Engineer: The target is the putative CHY-type Zn-finger protein from Corynebacterium renale, or possibly one domain of it: MPIIGINTDHAGRCAHWHSDADVVANKCAACQEFFACYLCHNALRNHTFAPMPLDQEAVMCGSCGYRMDYRAYTGRRACPGCGHSFNSGCQNHGNLYFDLGNT

The starting design is a 65-residue minibinder: QSMLERMRREYAKAPDEELIPLQDDNNRRAAAGEVTQEEKMELYMELLARMIRYYERHGKPLPPQ

Folding the sequences together gives this model.
């Protein structure tokens, strides 16, 4: 259950965002690896974070490893698997992490 | 001088509120081949240090842009 990032703890809290609730990791469609955040990805890779198709399990709770797709994740305030809180601010980055299309 | 030195000077002038957009700018230029991965990482770490100091001063991270 590796979560890649800079100064990243066991739950995926990285140097950029490390409040208790910053435990959501996203998979890059190009790398197929989970990153703590897009800034960590863009620093460590030679390409920009590639958004994931909505029907793939590209979201992981770093607290327990529970995986979910966009529909299962969006709007949630806590992990369905373990109940750990999610940072509501993560919702502001949806276009970076998910291929939402033109709609 | 080099693109790295120009970017470093420009980034040093920017207020802390622009640090996330500057990280995005650094990534854009590296993806376009204007700086190497090593140069990108150098600037990334400089900007990150400022973001961490911002967090320390305010007790919370920079808000999303």
């Amino acid at each position: 259950m590796p979560i890649i990032g800079i100064n990243t703890d066991h739950a995926g809290r990285c140097a950029h965002w490390h409040s208790d609730a910053d435990v959501v990791a996203n998979k890059c469609a190009a790398c197929q690896e989970f990153f703590a955040c897009y800034l960590c990805h863009n620093a460590l890779r030679n390409h920009t974070f590639a958004p994931m198709p909505l029907d793939q399990e590209a979201v992981m709770c770093g607290s327990c490893g529970y995986r979910m797709d966009y529909r299962a994740y969006t709007g949630r305030r806590a992990c369905p698997g373990c109940g750990h809180s999610f940072n509501s601010g993560c919702q502001n980055h949806g276009n970076l992490y998910f291929d939402l299309g033109n709609t | 001088q080099s693109m790295l030195e120009r970017m470093r000077r420009e980034y040093a002038k920017a207020p802390d509120e622009e640090l996330i957009p500057l990280q995005d700018d650094n990534n854009r230029r590296a993806a376009a081949g204007e700086v190497t991965q090593e140069e990108k990482m150098e600037l990334y770490m400089e900007l990150l240090a400022r973001m961490i100091r911002y967090y320390e001063r305010h007790g919370k991270p920079l808000p999303p842009q």

How does it sit?

Analyst: Every structure and every effect on binding here is computed, not measured. From the binder's helix 2, D24 hydrogen-bonds to target Y38, while N27 lies against target N42 and bonds to T48. Helix 3 runs from K40, M41 and Y44, near target A43, through L48, M51 and Y55, along the target's A15 to H18 loop. In the binder's tail, P61 rests on target W17.

Engineer: What is your verdict on P64->S in the tail: a help, a hindrance or neither?

Analyst: A major hindrance to predicted binding. The proline only grazes target N92 and H93, yet with serine the binder cannot be placed reliably. Such faint contacts don't explain that, though proline may help by stiffening the tail.

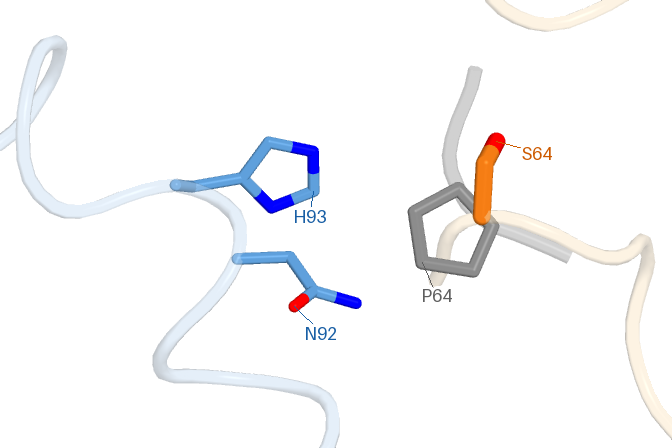
P64->S near target N92 and H93, with the old side chain gray, the new one orange and target residues blue. In every panel, a dashed line is a polar contact in that particular model; the text follows the consensus of the predictions, so the two can differ.

Engineer: Does K40->I, in helix 3, retain less predicted affinity than the current lead, our starting design?

Analyst: Yes, far less, and no trustworthy binding arrangement emerges. Lysine lies against target A43 and hydrogen-bonds to the backbone of N42 and R45. Isoleucine has no side-chain donor, so it probably forfeits an anchor.

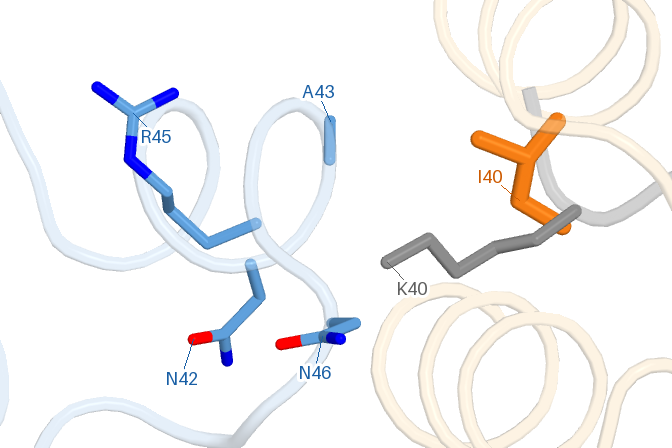
K40->I with target N42, A43, R45 and N46.

Engineer: Does L62->M in the tail favour binding or disfavour it?

Analyst: Disfavours it, in the prediction. Leucine brushes target W17, and methionine brushes H16 as well. Binder Q65 gains a backbone hydrogen bond to target H93, but P61 loses its packing on W17. The more flexible side chain may seat the tail less well.

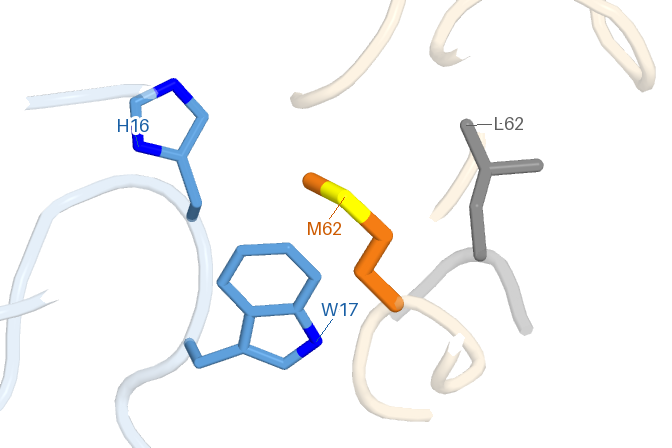
L62->M with target H16 and W17.

Engineer: How would you judge P61->F, next door?

Analyst: A predicted hindrance. Phenylalanine extends proline's contact with target W17 to H18 and S19. Binder I20, Q23 and D24 also gain packing, while M41 loses target L44. The added contact doesn't account for the decline; perhaps proline's hold on the backbone matters more.

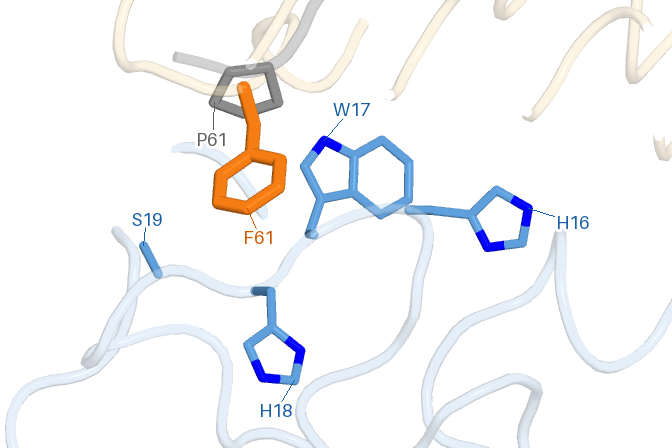
P61->F with target H16, W17, H18 and S19.

Engineer: Is the Y44->I mutant, in helix 3, expected to hold less affinity?

Analyst: Yes, less. Tyrosine packs against target I6, H16 and A43 and hydrogen-bonds to H16, whereas isoleucine keeps only A43. Binder I20 and Q23 find new contacts, but N27 loses its bond to target T48 and M41 leaves target L44. A purely hydrocarbon side chain seems poorly suited beside this histidine.

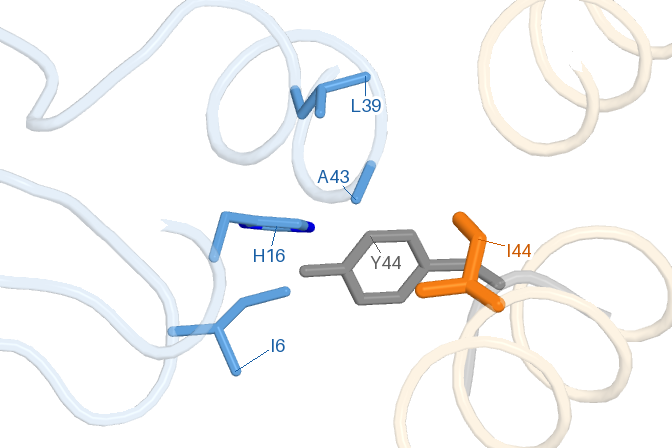
Y44->I with target I6, H16, L39 and A43.

Engineer: Which way does L62->A in the tail move binding?

Analyst: The prediction strongly disfavours it. Leucine's contact with target W17 is slight, but with alanine the binder's placement becomes uncertain. Since methionine also falls short, leucine's size and branching may help organise the tail.

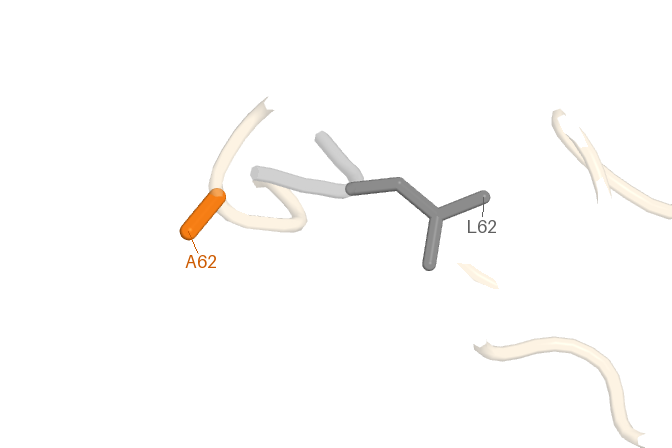
L62->A laid onto the earlier design's pose, with no target residue close enough to be drawn.

Engineer: Is A31->Q, in helix 2, a help or a hindrance?

Analyst: A big help to predicted binding, and this mutant becomes the current lead. Alanine scarcely reaches target T48, while glutamine lies against H47. A longer polar side chain plausibly spans the gap to this polar loop.

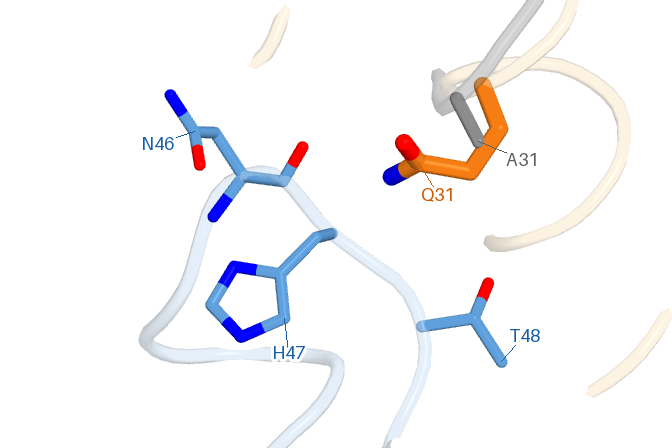
A31->Q with target N46, H47 and T48.

Engineer: Does N27->Q, a helical turn away, retain less affinity than the current lead?

Analyst: Yes, it is predicted to retain less. Both amides rest against target N42 and hydrogen-bond to T48, so the contacts offer no explanation. Asparagine stays.

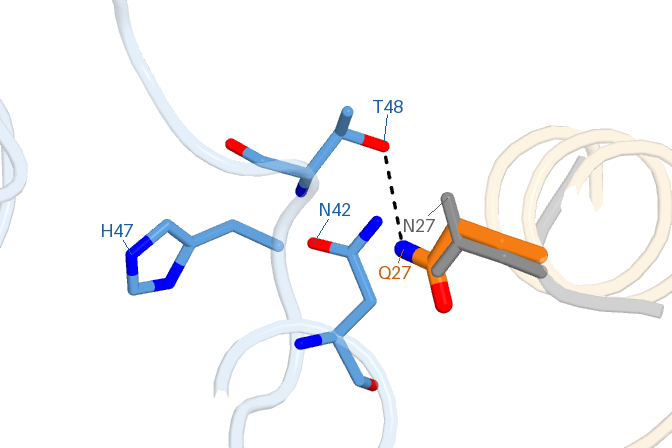
N27->Q with target N42, H47 and T48.

Engineer: Does Y44->H, in helix 3, favour binding or disfavour it?

Analyst: Strongly favours it, as modelled, so the current lead now carries Q31 and H44. Histidine keeps tyrosine's hydrogen bond to target H16 and its packing on H16 and A43, while exchanging I6 for L39. Binder Q65 adds a backbone bond to target H93. Taken with isoleucine, this suggests the site suits a hydrogen-bonding ring, preferably a compact one.

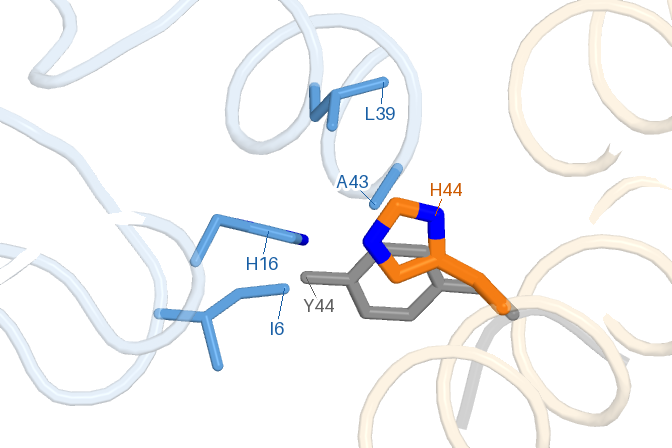
Y44->H with target I6, H16, L39 and A43.

Engineer: What is your verdict on P64->Q in the tail?

Analyst: Neither help nor hindrance in the prediction, so proline stays. In the current lead it packs against target W17 and G89. Glutamine meets W17 and C90, hydrogen-bonds to target D22, and bonds through its backbone to N92, while binder Q65 loses its bond to H93. Those new contacts may compensate in a way serine cannot, although serine's surrounding design differs too.

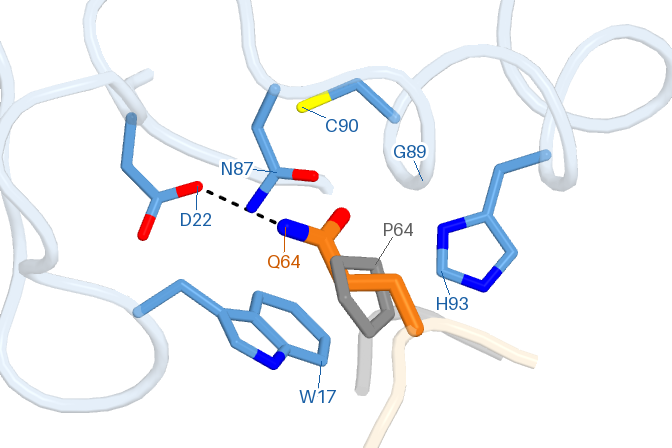
P64->Q with target W17, D22, N87, G89, C90 and H93.

Engineer: Does I20->V, in helix 2, give up any affinity?

Analyst: No, it is expected to retain about the same, and the current lead stands. Isoleucine packs against target W17; the shorter valine only skims W17, Y38 and L39, and binder M45 picks up target I6. Close packing here appears dispensable.

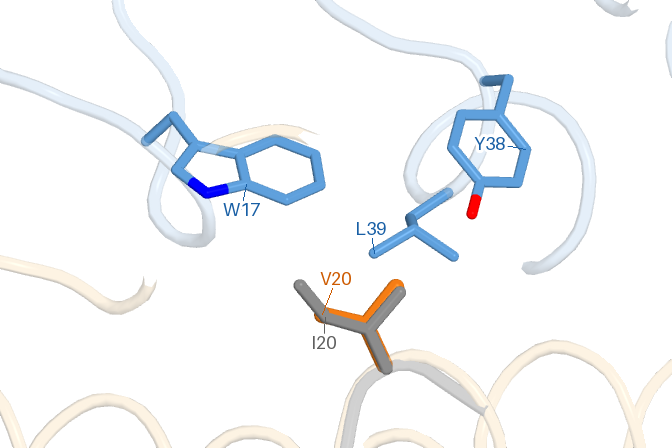
I20->V with target W17, Y38 and L39.

Engineer: Is binding favoured or disfavoured by L48->K in helix 3?

Analyst: Heavily disfavoured in the prediction, with no dependable placement of the binder. Leucine covers target A15 and H16. Lysine would bring a charge into that contact, and shielding a charge from water is probably too costly here.

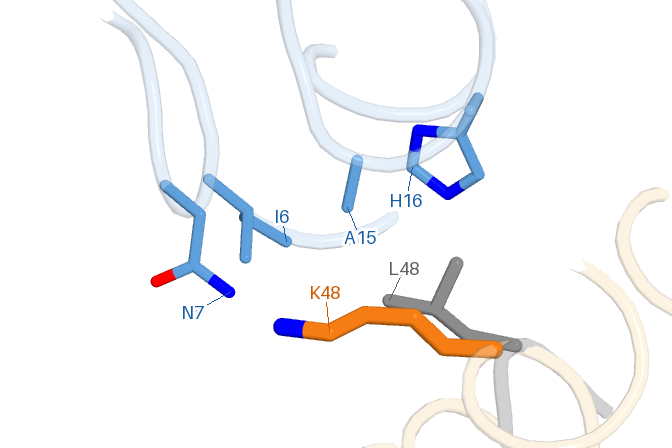
L48->K with target I6, N7, A15 and H16.

Engineer: Does M41->L, also in helix 3, help or hinder?

Analyst: Neither, really, for predicted binding, so methionine stays. It reaches target A43 and L44, whereas leucine touches only A43. Binder M45 and L48 both gain target I6, which may make up the difference.

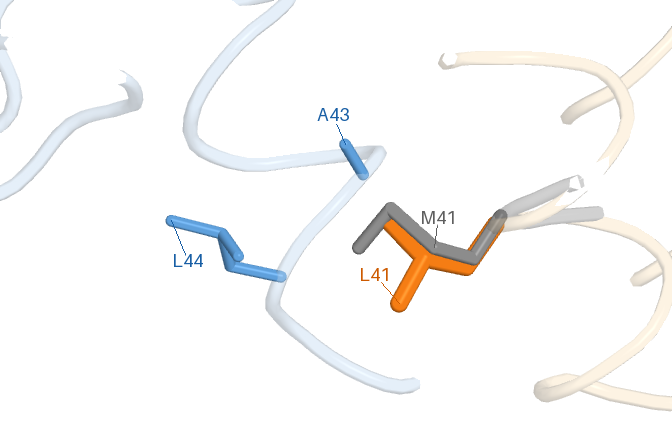
M41->L with target A43 and L44.

Engineer: Does the I20->Y mutant, in helix 2, retain less affinity?

Analyst: Yes, far less is predicted. Tyrosine keeps isoleucine's contact with target W17 and adds L39, while binder Q31 bonds to target T48 and M45 meets I6. However, binder D24 loses both its hydrogen bond and its packing with target Y38, and L62 loses its backbone bond to W17. With valine tolerated, the likely trouble is bulk displacing neighbouring contacts.

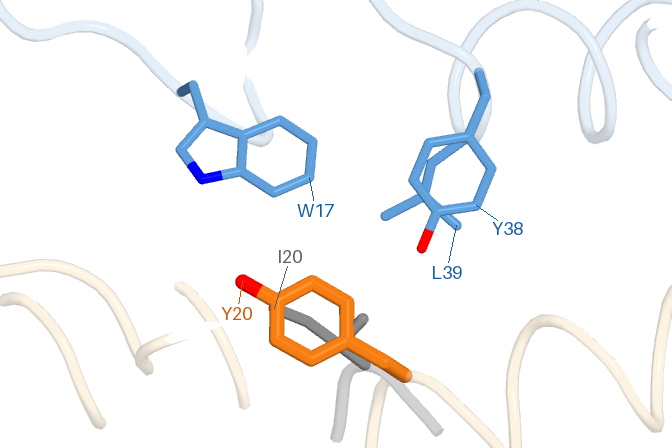
I20->Y with target W17, Y38 and L39.

Engineer: Does Y55->F, in helix 3, favour binding or disfavour it?

Analyst: Neither, the prediction suggests, and tyrosine stays. Both rings rest on target H18, so the hydroxyl seems to add little. Binder Q65 loses its backbone bond to target H93 without apparent cost.

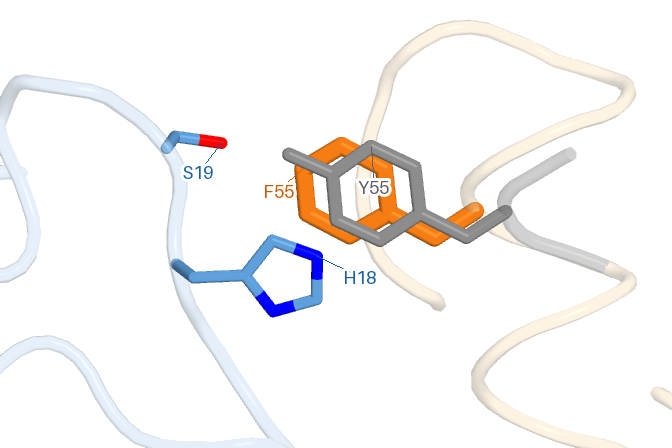
Y55->F with target H18 and S19.

Engineer: How do you judge N27->Q in helix 2, now that H44 is present?

Analyst: About neutral for predicted binding. Glutamine preserves the packing on target N42 and the hydrogen bond to T48, and also packs against T48. The replacement's effect seems to depend on the surrounding design, but it improves neither version, so asparagine remains.

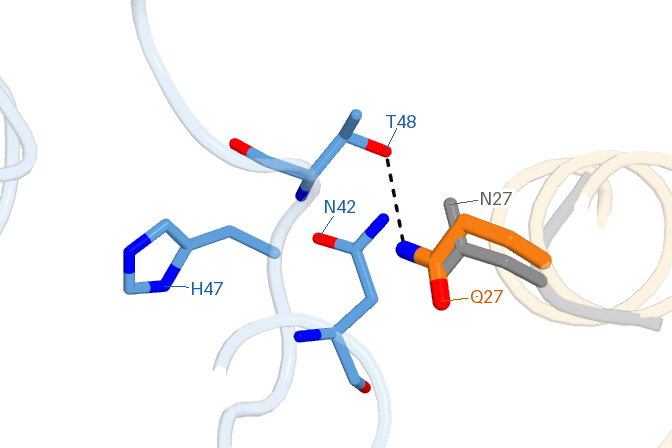
N27->Q with target N42, H47 and T48.

Engineer: Does Y55->Q, in helix 3, hold less affinity than the current lead?

Analyst: No, the computed binding is about the same, so it is not adopted. Tyrosine's packing on target H18 gives way to a hydrogen bond with the backbone of H16, and binder M45 gains target I6. A ring and an amide both appear to serve here.

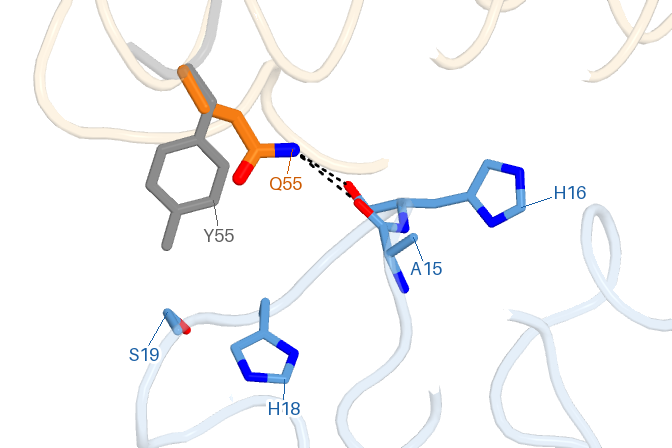
Y55->Q with target A15, H16, H18 and S19.

Engineer: Which way does Q31->E, in helix 2, move binding?

Analyst: Neither way, as modelled, and glutamine stays. Glutamate trades the packing on target H47 for a hydrogen bond to T48. Since both do the job, their advantage over alanine probably lies in reaching this loop, by either kind of contact.

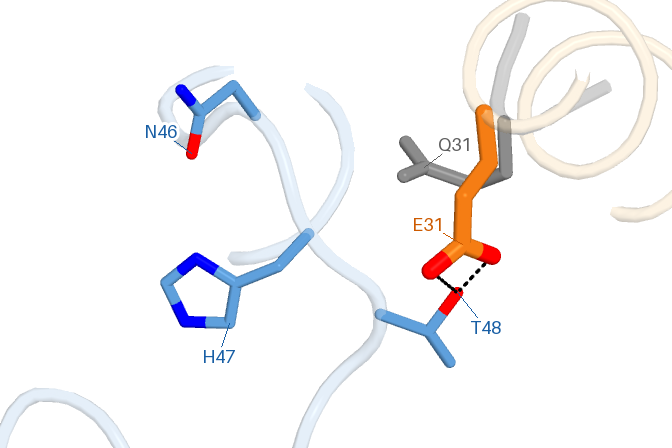
Q31->E with target N46, H47 and T48.

Engineer: Which design comes out best overall?

Analyst: The one carrying A31->Q and Y44->H. It is predicted to bind far better than the start, with a confidently modelled interface. Its sequence is: QSMLERMRREYAKAPDEELIPLQDDNNRRAQAGEVTQEEKMELHMELLARMIRYYERHGKPLPPQ

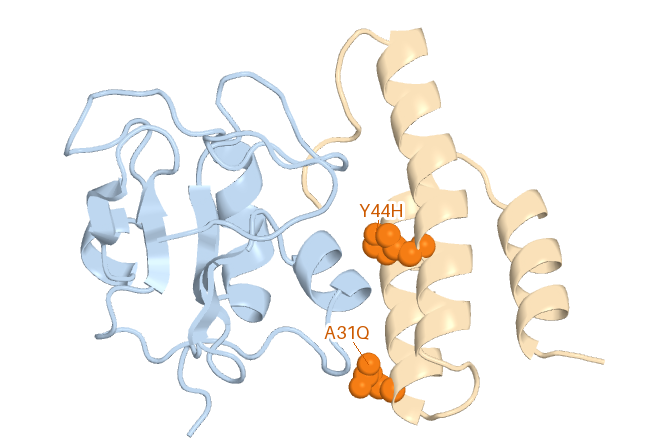
The whole final complex, with the target pale blue, the binder pale orange and the side chains that differ from the start as orange spheres.

Engineer: So what does this target want from a binder?

Analyst: On helix 3, the predictions favour histidine at 44, bonding to target H16 and nestling against L39 and A43. They also favour lysine at 40 for the target backbone around N42 to R45, and leucine at 48 over A15 and H16. On helix 2, they favour a long polar side chain at 31 that reaches target H47 or T48, asparagine at 27, and a modest aliphatic residue at 20 that leaves D24 bonded to target Y38. In the tail, they favour P61 and L62 beside target W17.

There is latitude for methionine or leucine at 41, tyrosine, phenylalanine or glutamine at 55, and proline or glutamine at 64. The predictions argue against a bulky ring at 20 or 61, isoleucine at 40 or 44, lysine at 48, alanine or methionine at 62, and serine at 64. Extra contacts alone are a poor guide: the favoured replacements engage the target while preserving the hydrogen bonds around them.